# Designing a nanobody against a Parvularcula marina response regulator

A tyrosine at the end of a helix marks this site on a response regulator from Parvularcula marina, with charged helical residues and hydrophobic loop residues nearby. All structures and outcomes below are computed, and none has been confirmed by experiment.

Target sequence: MMLQYSVSETGMKLSGFKILVLEDDPIIALDVEMSLQDYGADVVHCLSPEEALEAMTQHVFNCAVLDVNLGKNKTCADVAVRLKEYGIPFILHSGDLRRRGELIEEIGAPVVVKPSSDEQLVNCLVDHLTQTGHLSA

Starting nanobody: QVKLEESGGGLVQAGGSLRLSCAASGSTGSFRAMGWFRQAPGKEREFVADIIVKSGTTYYADSVKGRFTIYRDNYKNTVYLQMNSLKPEDTAVYYCNAKDLRRNKLYWGQGTQVTVSS

Modelled complex:
């Protein structure tokens, strides 16, 4: 028996959305991408801030999921600034709130703490999109 | 329907200048950014410049920074690309582009040829 009723509630929330995922760990990036795709999204994942900035020249994104700490003193800060300039809503996906707490507060976007379930990640994003008027309730 | 129509291309000697224009018509009120890409023969289309409609903030590819200036006429829904100090490597078809976040669309013009002779 297919789980069509459960899948239909889960799989339609992000239909038609193109989402930027910035995550330097390719296994975590794939897990995030698959979670978002299960809800209908078209995902472009980037392993570095430079890739993310380039992707923003090539695509129109509806929203983004940004890892805050990208290793070797790199952060999502420049990408967050660019997303705000384009008016693209985003959430943060962080495993170390203590190391980057001041940056997280300065950015001011909602945070999902790693590790997170698919539902936790998607619900945070959907709630933010709804509150900012990018998704209908 | 959205239409983007480029003009201003042509043949110019190295070191010369050209100004490209892109007139937007149709449902343009939700554009977030307008800009320019270019494609040289045998190469992929590459980003040149963007302007954010509301703030006027501009972004440039490194290869054109300092030589090209993008600006917009708010009254005519027209974006311009002033190209100075042109080099042979600037030879390409130049495409106007608009990013419409509310419609999830990236609109393209048909292109205008720029040829820079040595």
């Amino acid at each position: 028996m297919m789980l069509q009723y459960s899948v239909s509630e889960t799989g339609m929330k992000l239909s038609g959305f193109k989402i930027l995922v910035l995550e330097d760990d390719p296994i975590i990036a794939l897990d995030v991408e698959m979670s978002l795709q299960d809800y209908g999204a078209d995902v472009v994942h980037c392993l570095s801030p430079e890739e993310a900035l380039e992707a923003m020249t090539q695509h129109v994104f509806n929203c983004a999921v940004l890892d805050v700490n990208l290793g070797k003193n790199k952060t999502c800060a420049d990408v967050a600034v660019r997303l705000k300039e384009y008016g693209i809503p985003f959430i943060l996906h962080s495993g170390d709130l203590r190391r980057r707490g001041e940056l997280i507060e300065e950015i001011g976007a909602p945070v999902v703490v790693k590790p997170s379930s698919d539902e936790q990640l998607v619900n945070c994003l959907v709630d933010h999109l709804t509150q900012t008027g990018h998704l209908s309730a | 329907q959205v239409k983007l129509e480029e003009s201003g291309g042509g043949l110019v000697q190295a070191g010369g200048s050209l100004r490209l224009s892109c007139a937007a018509s149709g449902s343009t009120g939700s554009f977030r950014a307008m800009g320019w890409f270019r494609q040289a023969p045998g190469k992929e289309r590459e980003f040149v410049a963007d302007i954010i409609v509301k703030s006027g903030t501009t972004y440039y590819a490194d290869s054109v920074k300092g030589r090209f200036t993008i600006y917009r006429d708010n009254y005519k829904n027209t974006v311009y690309l002033q190209m100075n100090s042109l080099k042979p490597e600037d030879t390409a078809v130049y495409y106007c582009n608009a990013k419409d976040l509310r419609r999830n669309k990236l609109y393209w013009g048909q292109g205008t040829q720029v040829t820079v002779s040595s």

Numbering is sequential along each chain, not an antibody scheme. Mutations are always in the binder, and each mutant is compared with the parent, the best design so far.

## 1. S55T and T57S

For the S55T/T57S mutant, we'd expect stronger binding than the parent's. Both CDR2 residues originally hydrogen-bond to target Glu85. Ser57 keeps that bond, while Thr55 has no steady contact. The binder's Asp50 gains a salt bridge to target Arg82, and its Lys99 bonds to the backbone of target Thr57, so the benefit may be indirect. Both mutations carry forward.

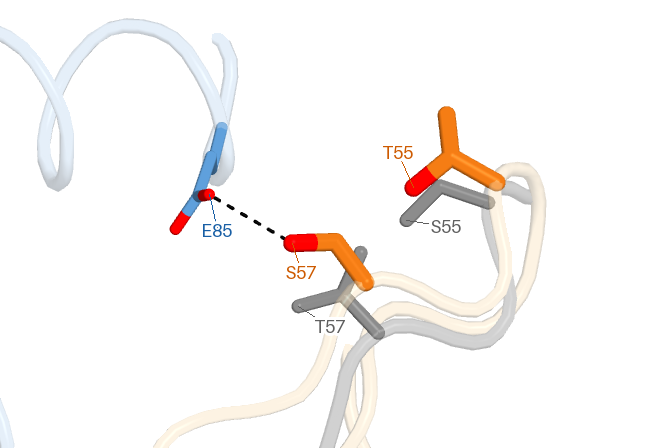
S55T and T57S beside target Glu85, with old side chains gray, new ones orange and target residues blue. Each close-up shows one of several predicted models, with close polar atoms joined by dashes; the discussion ignores those that don't recur across predictions.

## 2. D50V

The binder bearing D50V is predicted to engage the target far less tightly. In CDR2, Asp50 pairs with target Arg82 and hydrogen-bonds to target Tyr86. Valine can do neither, which probably explains why no reliable complex emerges. Asp50 stays.

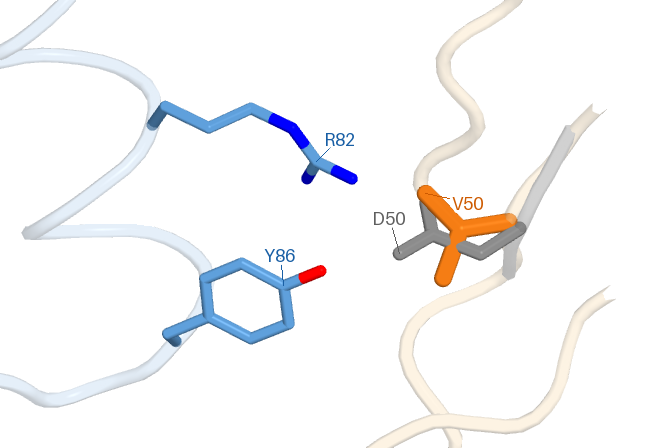
D50V laid onto the parent's pose, near target Arg82 and Tyr86.

## 3. L101M and L106P

For this binder, L101M with L106P is predicted to hinder binding severely. Both CDR3 leucines rest against target Val60, and the mutant has no dependable pose. Proline may distort the backbone, but methionine could also contribute. Neither is kept.

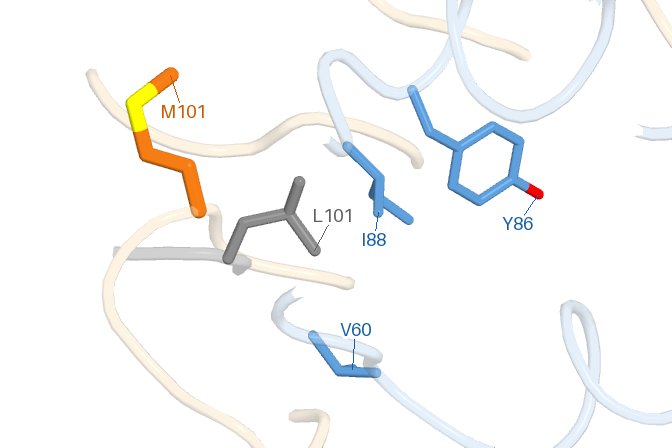
L101M near target Val60, Tyr86 and Ile88.

## 4. K99R

When K99R is introduced into the parent, predicted binding improves. In CDR3, Lys99 bonds to the backbone of target Thr57. Arginine instead bonds to the backbones of target Met56 and His59 and lies against Tyr86, plausibly because its broad, flat tip offers more donors and more surface. Binder Leu106 gains contact with target His59, while Leu101 loses target Val60. Arg99 is kept.

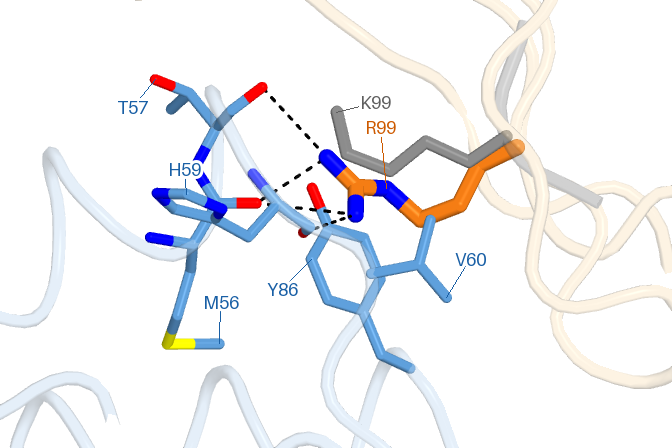
K99R among target Met56, Thr57, His59, Val60 and Tyr86.

## 5. I52F and Y59F

Given I52F and Y59F, the model expects greatly diminished binding. In the parent's CDR2, Ile52 sits against target Glu85 and Tyr86, and Tyr59 against target Arg82. The mutant cannot be placed with confidence. Extra bulk at 52 or the missing hydroxyl at 59 could be responsible, and both are dropped.

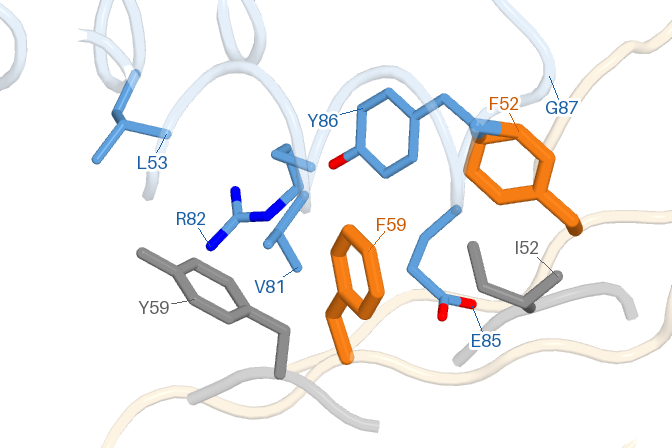
I52F and Y59F near target Leu53, Arg82, Glu85 and Tyr86.

## 6. L101F and N104Q

For the L101F/N104Q mutant, we'd expect stronger binding. In the parent, both CDR3 residues only graze the target. Phe101 now nestles against target Val60, Tyr86 and Ile88, a hydrophobic patch suited to a ring. The longer Gln104 hydrogen-bonds to target Asn62 and the Val60 backbone. Binder Arg99 also gains a bond to Tyr86, though Leu106 leaves target His59. Either mutation could drive the gain, and both carry forward.

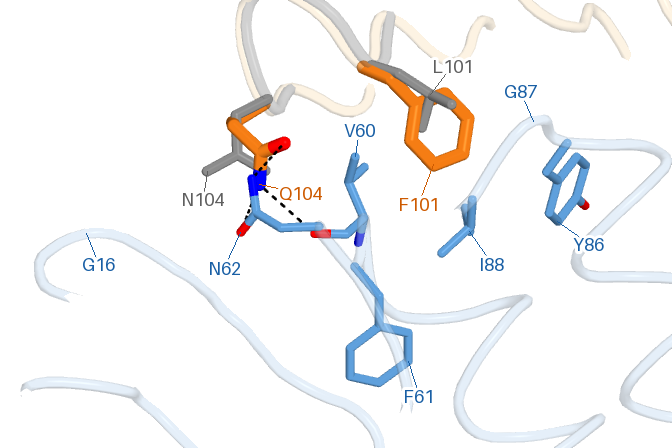
L101F and N104Q near target Val60, Asn62, Tyr86 and Ile88.

## 7. A33G and K105E

The binder bearing A33G and K105E is predicted to engage the target more tightly. Before and after, position 33 in CDR1 only brushes target Tyr86, and 105 in CDR3 only brushes Val60, so their own contacts do not explain the result. Elsewhere, binder Phe37, Phe47 and Asp50 gain contact with target Gln58, Glu54 and Thr57, respectively. Binder Tyr59 leaves target Arg82, and Arg99 loses bonds to the target backbone. Both mutations are kept.

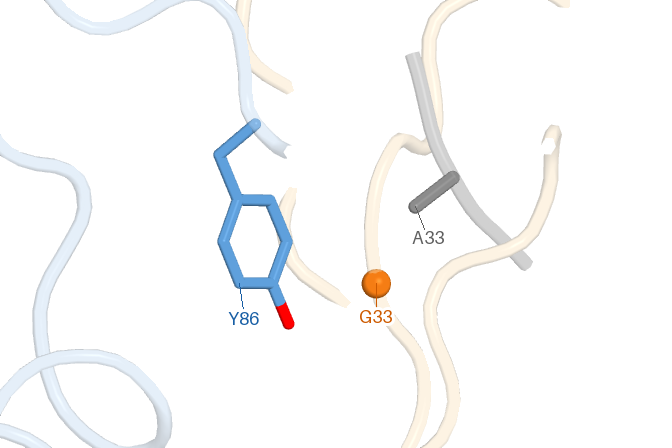
A33G beside target Tyr86.

## 8. R32K and Q104I

For this binder, R32K with Q104I is expected to hinder binding greatly. In CDR1, Arg32 leans on target Tyr86 and bonds to its backbone, while Gln104 bonds to target Asn62. Lysine has less reach, and isoleucine's side chain cannot hydrogen-bond. Either could account for the lack of a credible pose, and the parent stands.

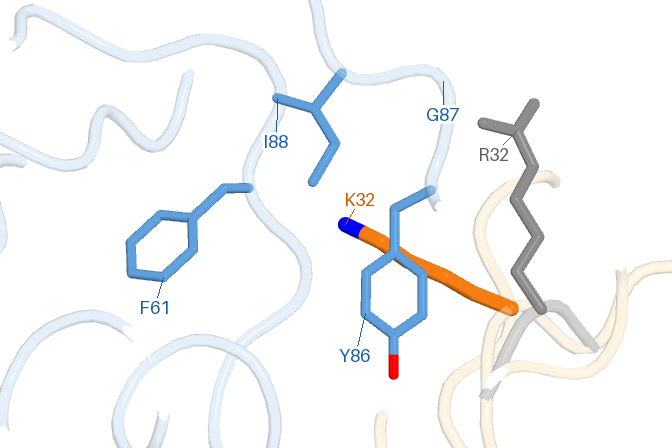
R32K laid onto the parent's pose, near target Phe61, Tyr86, Gly87 and Ile88.

## 9. S57T and D100S

When S57T and D100S are introduced, predicted binding is much weakened, with no trustworthy pose. Binder Ser57 hydrogen-bonds to target Arg82 and Glu85, whereas Asp100 in CDR3 scarcely meets target Val60. Threonine bonded to Glu85 in the starting design, so the contacts offer no clear explanation. Both are discarded.

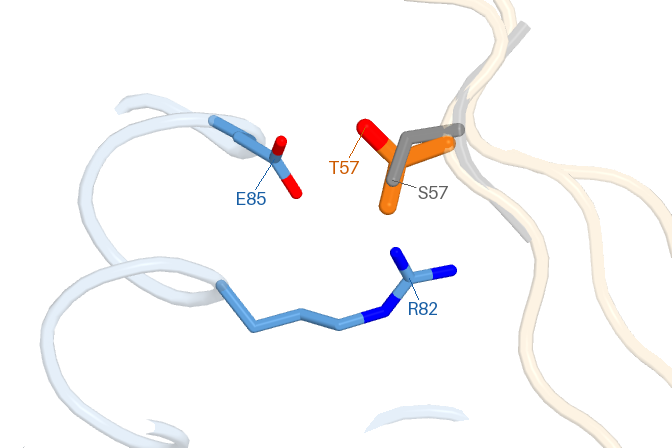
S57T laid onto the parent's pose, beside target Arg82 and Glu85.

## 10. T58I and Y59F

Given T58I and Y59F, the model expects far weaker binding and finds no convincing complex. Binder Thr58 hardly reaches target Arg82, and Tyr59 now rests on target Leu53. This is another setback involving Y59F, hinting that the hydroxyl matters, but the mutation never appears alone. The parent is unchanged.

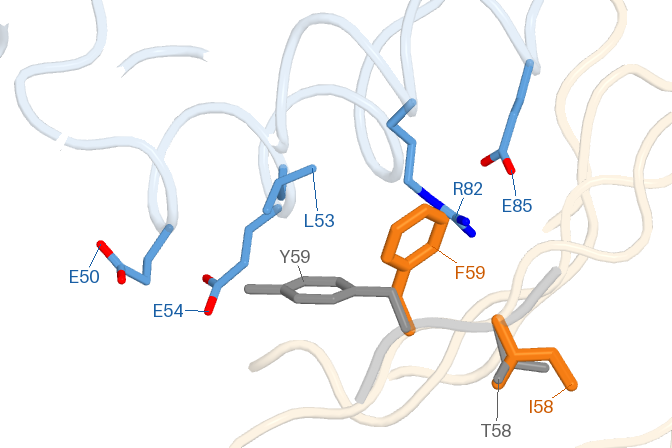
T58I and Y59F laid onto the parent's pose, near target Glu50, Leu53, Glu54 and Arg82.

## 11. R32I

For the R32I mutant, we'd expect much weaker binding. Isoleucine still touches target Tyr86 but loses arginine's bond to its backbone. Binder Ser57 also loses its bonds to target Arg82, and Phe101 leaves Tyr86, although Thr55 gains contact with target Glu85. Hydrophobic contact alone seems insufficient here, so Arg32 stays.

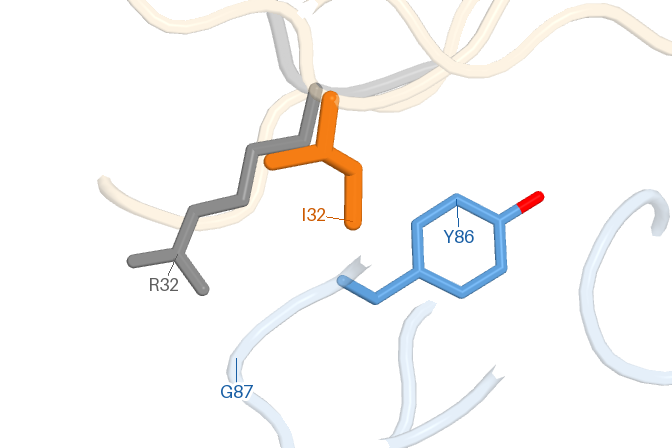
R32I beside target Tyr86 and Gly87.

## 12. Y59K and Q104N

The binder bearing Y59K and Q104N is predicted to engage far less tightly and has no reliable pose. Lysine replaces the ring against target Leu53 with a flexible, charged chain. Asparagine shortens the side chain that bonds to target Asn62, though it made that bond in the starting design. That makes Y59K the likelier cause, without proving it. Neither is kept.

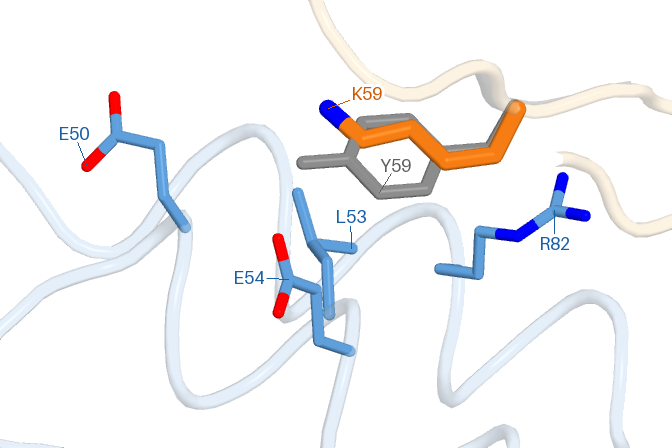
Y59K laid onto the parent's pose, near target Glu50, Leu53, Glu54 and Arg82.

## 13. D50N and R99N

For this binder, D50N with R99N is predicted to hinder binding sharply. Asp50 and Arg99 both touch target Thr57 and hydrogen-bond to Tyr86. Asparagine lacks the charge for a salt bridge with target Arg82 at 50, and lacks arginine's reach at 99. Either loss might explain the uncertain pose, and both mutations are dropped.

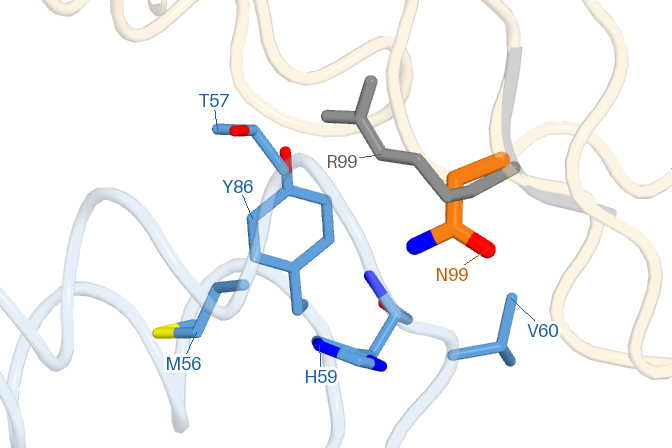
R99N among target Met56, Thr57, His59, Val60 and Tyr86.

## 14. L106V

When L106V is introduced into the parent, predicted binding improves. Leucine lies against target Gln58, whereas valine meets His59, and binder Arg99 regains a bond to the backbone of target Thr57. The shorter side chain may let CDR3 settle more comfortably. Val106 carries forward.

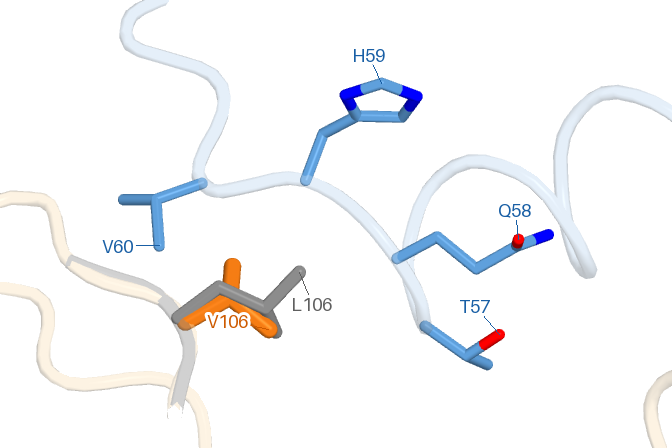
L106V near target Thr57, Gln58, His59 and Val60.

## 15. G33Q and D50S

Given G33Q and D50S, the model expects greatly diminished binding, in a shifted pose. Where glycine only skimmed target Tyr86, Gln33 presses against it and bonds to the Glu85 backbone. Ser50 bonds to that backbone too, giving up aspartate's links to target Thr57, Arg82 and Tyr86. Binder Arg32 also loses its hold on Tyr86. The new contacts apparently cannot compensate, and the parent is retained.

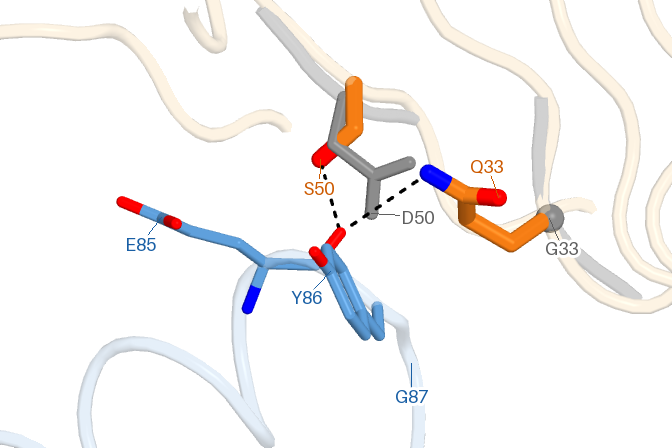
G33Q and D50S near target Glu85, Tyr86 and Gly87, with the old binder laid onto the new pose.

## The final design and what the target wants

The best design is mutant 14, carrying A33G, S55T, T57S, K99R, L101F, N104Q, K105E and L106V. It has a confidently modelled interface and is predicted to bind far better than the start.

Final sequence: QVKLEESGGGLVQAGGSLRLSCAASGSTGSFRGMGWFRQAPGKEREFVADIIVKTGSTYYADSVKGRFTIYRDNYKNTVYLQMNSLKPEDTAVYYCNARDFRRQEVYWGQGTQVTVSS

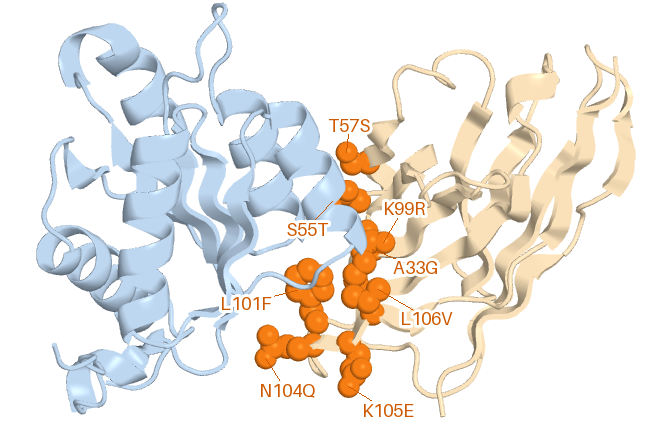
The final complex, with the target pale blue, the binder pale orange and side chains that differ from the start as orange spheres.

The predictions favor surrounding target Tyr86 with hydrogen bonds from binder Arg32, Asp50 and Arg99, and hydrophobic contact from Ile52 and Phe101. Target Arg82 and Glu85 suit an acid at binder position 50 and a small hydroxyl side chain at 57. The target loop containing His59, Val60 and Asn62 suits a compact valine at 106, a ring at 101 and a long amide at 104. Binder Phe37, Phe47 and Tyr59 cover the neighboring helix.

The clearest things to avoid are aliphatic replacements for Asp50 or Arg32, each predicted to be very costly alone. Replacing Tyr59, enlarging 52 or putting proline at 106 also looks risky, though that evidence comes only from paired mutations.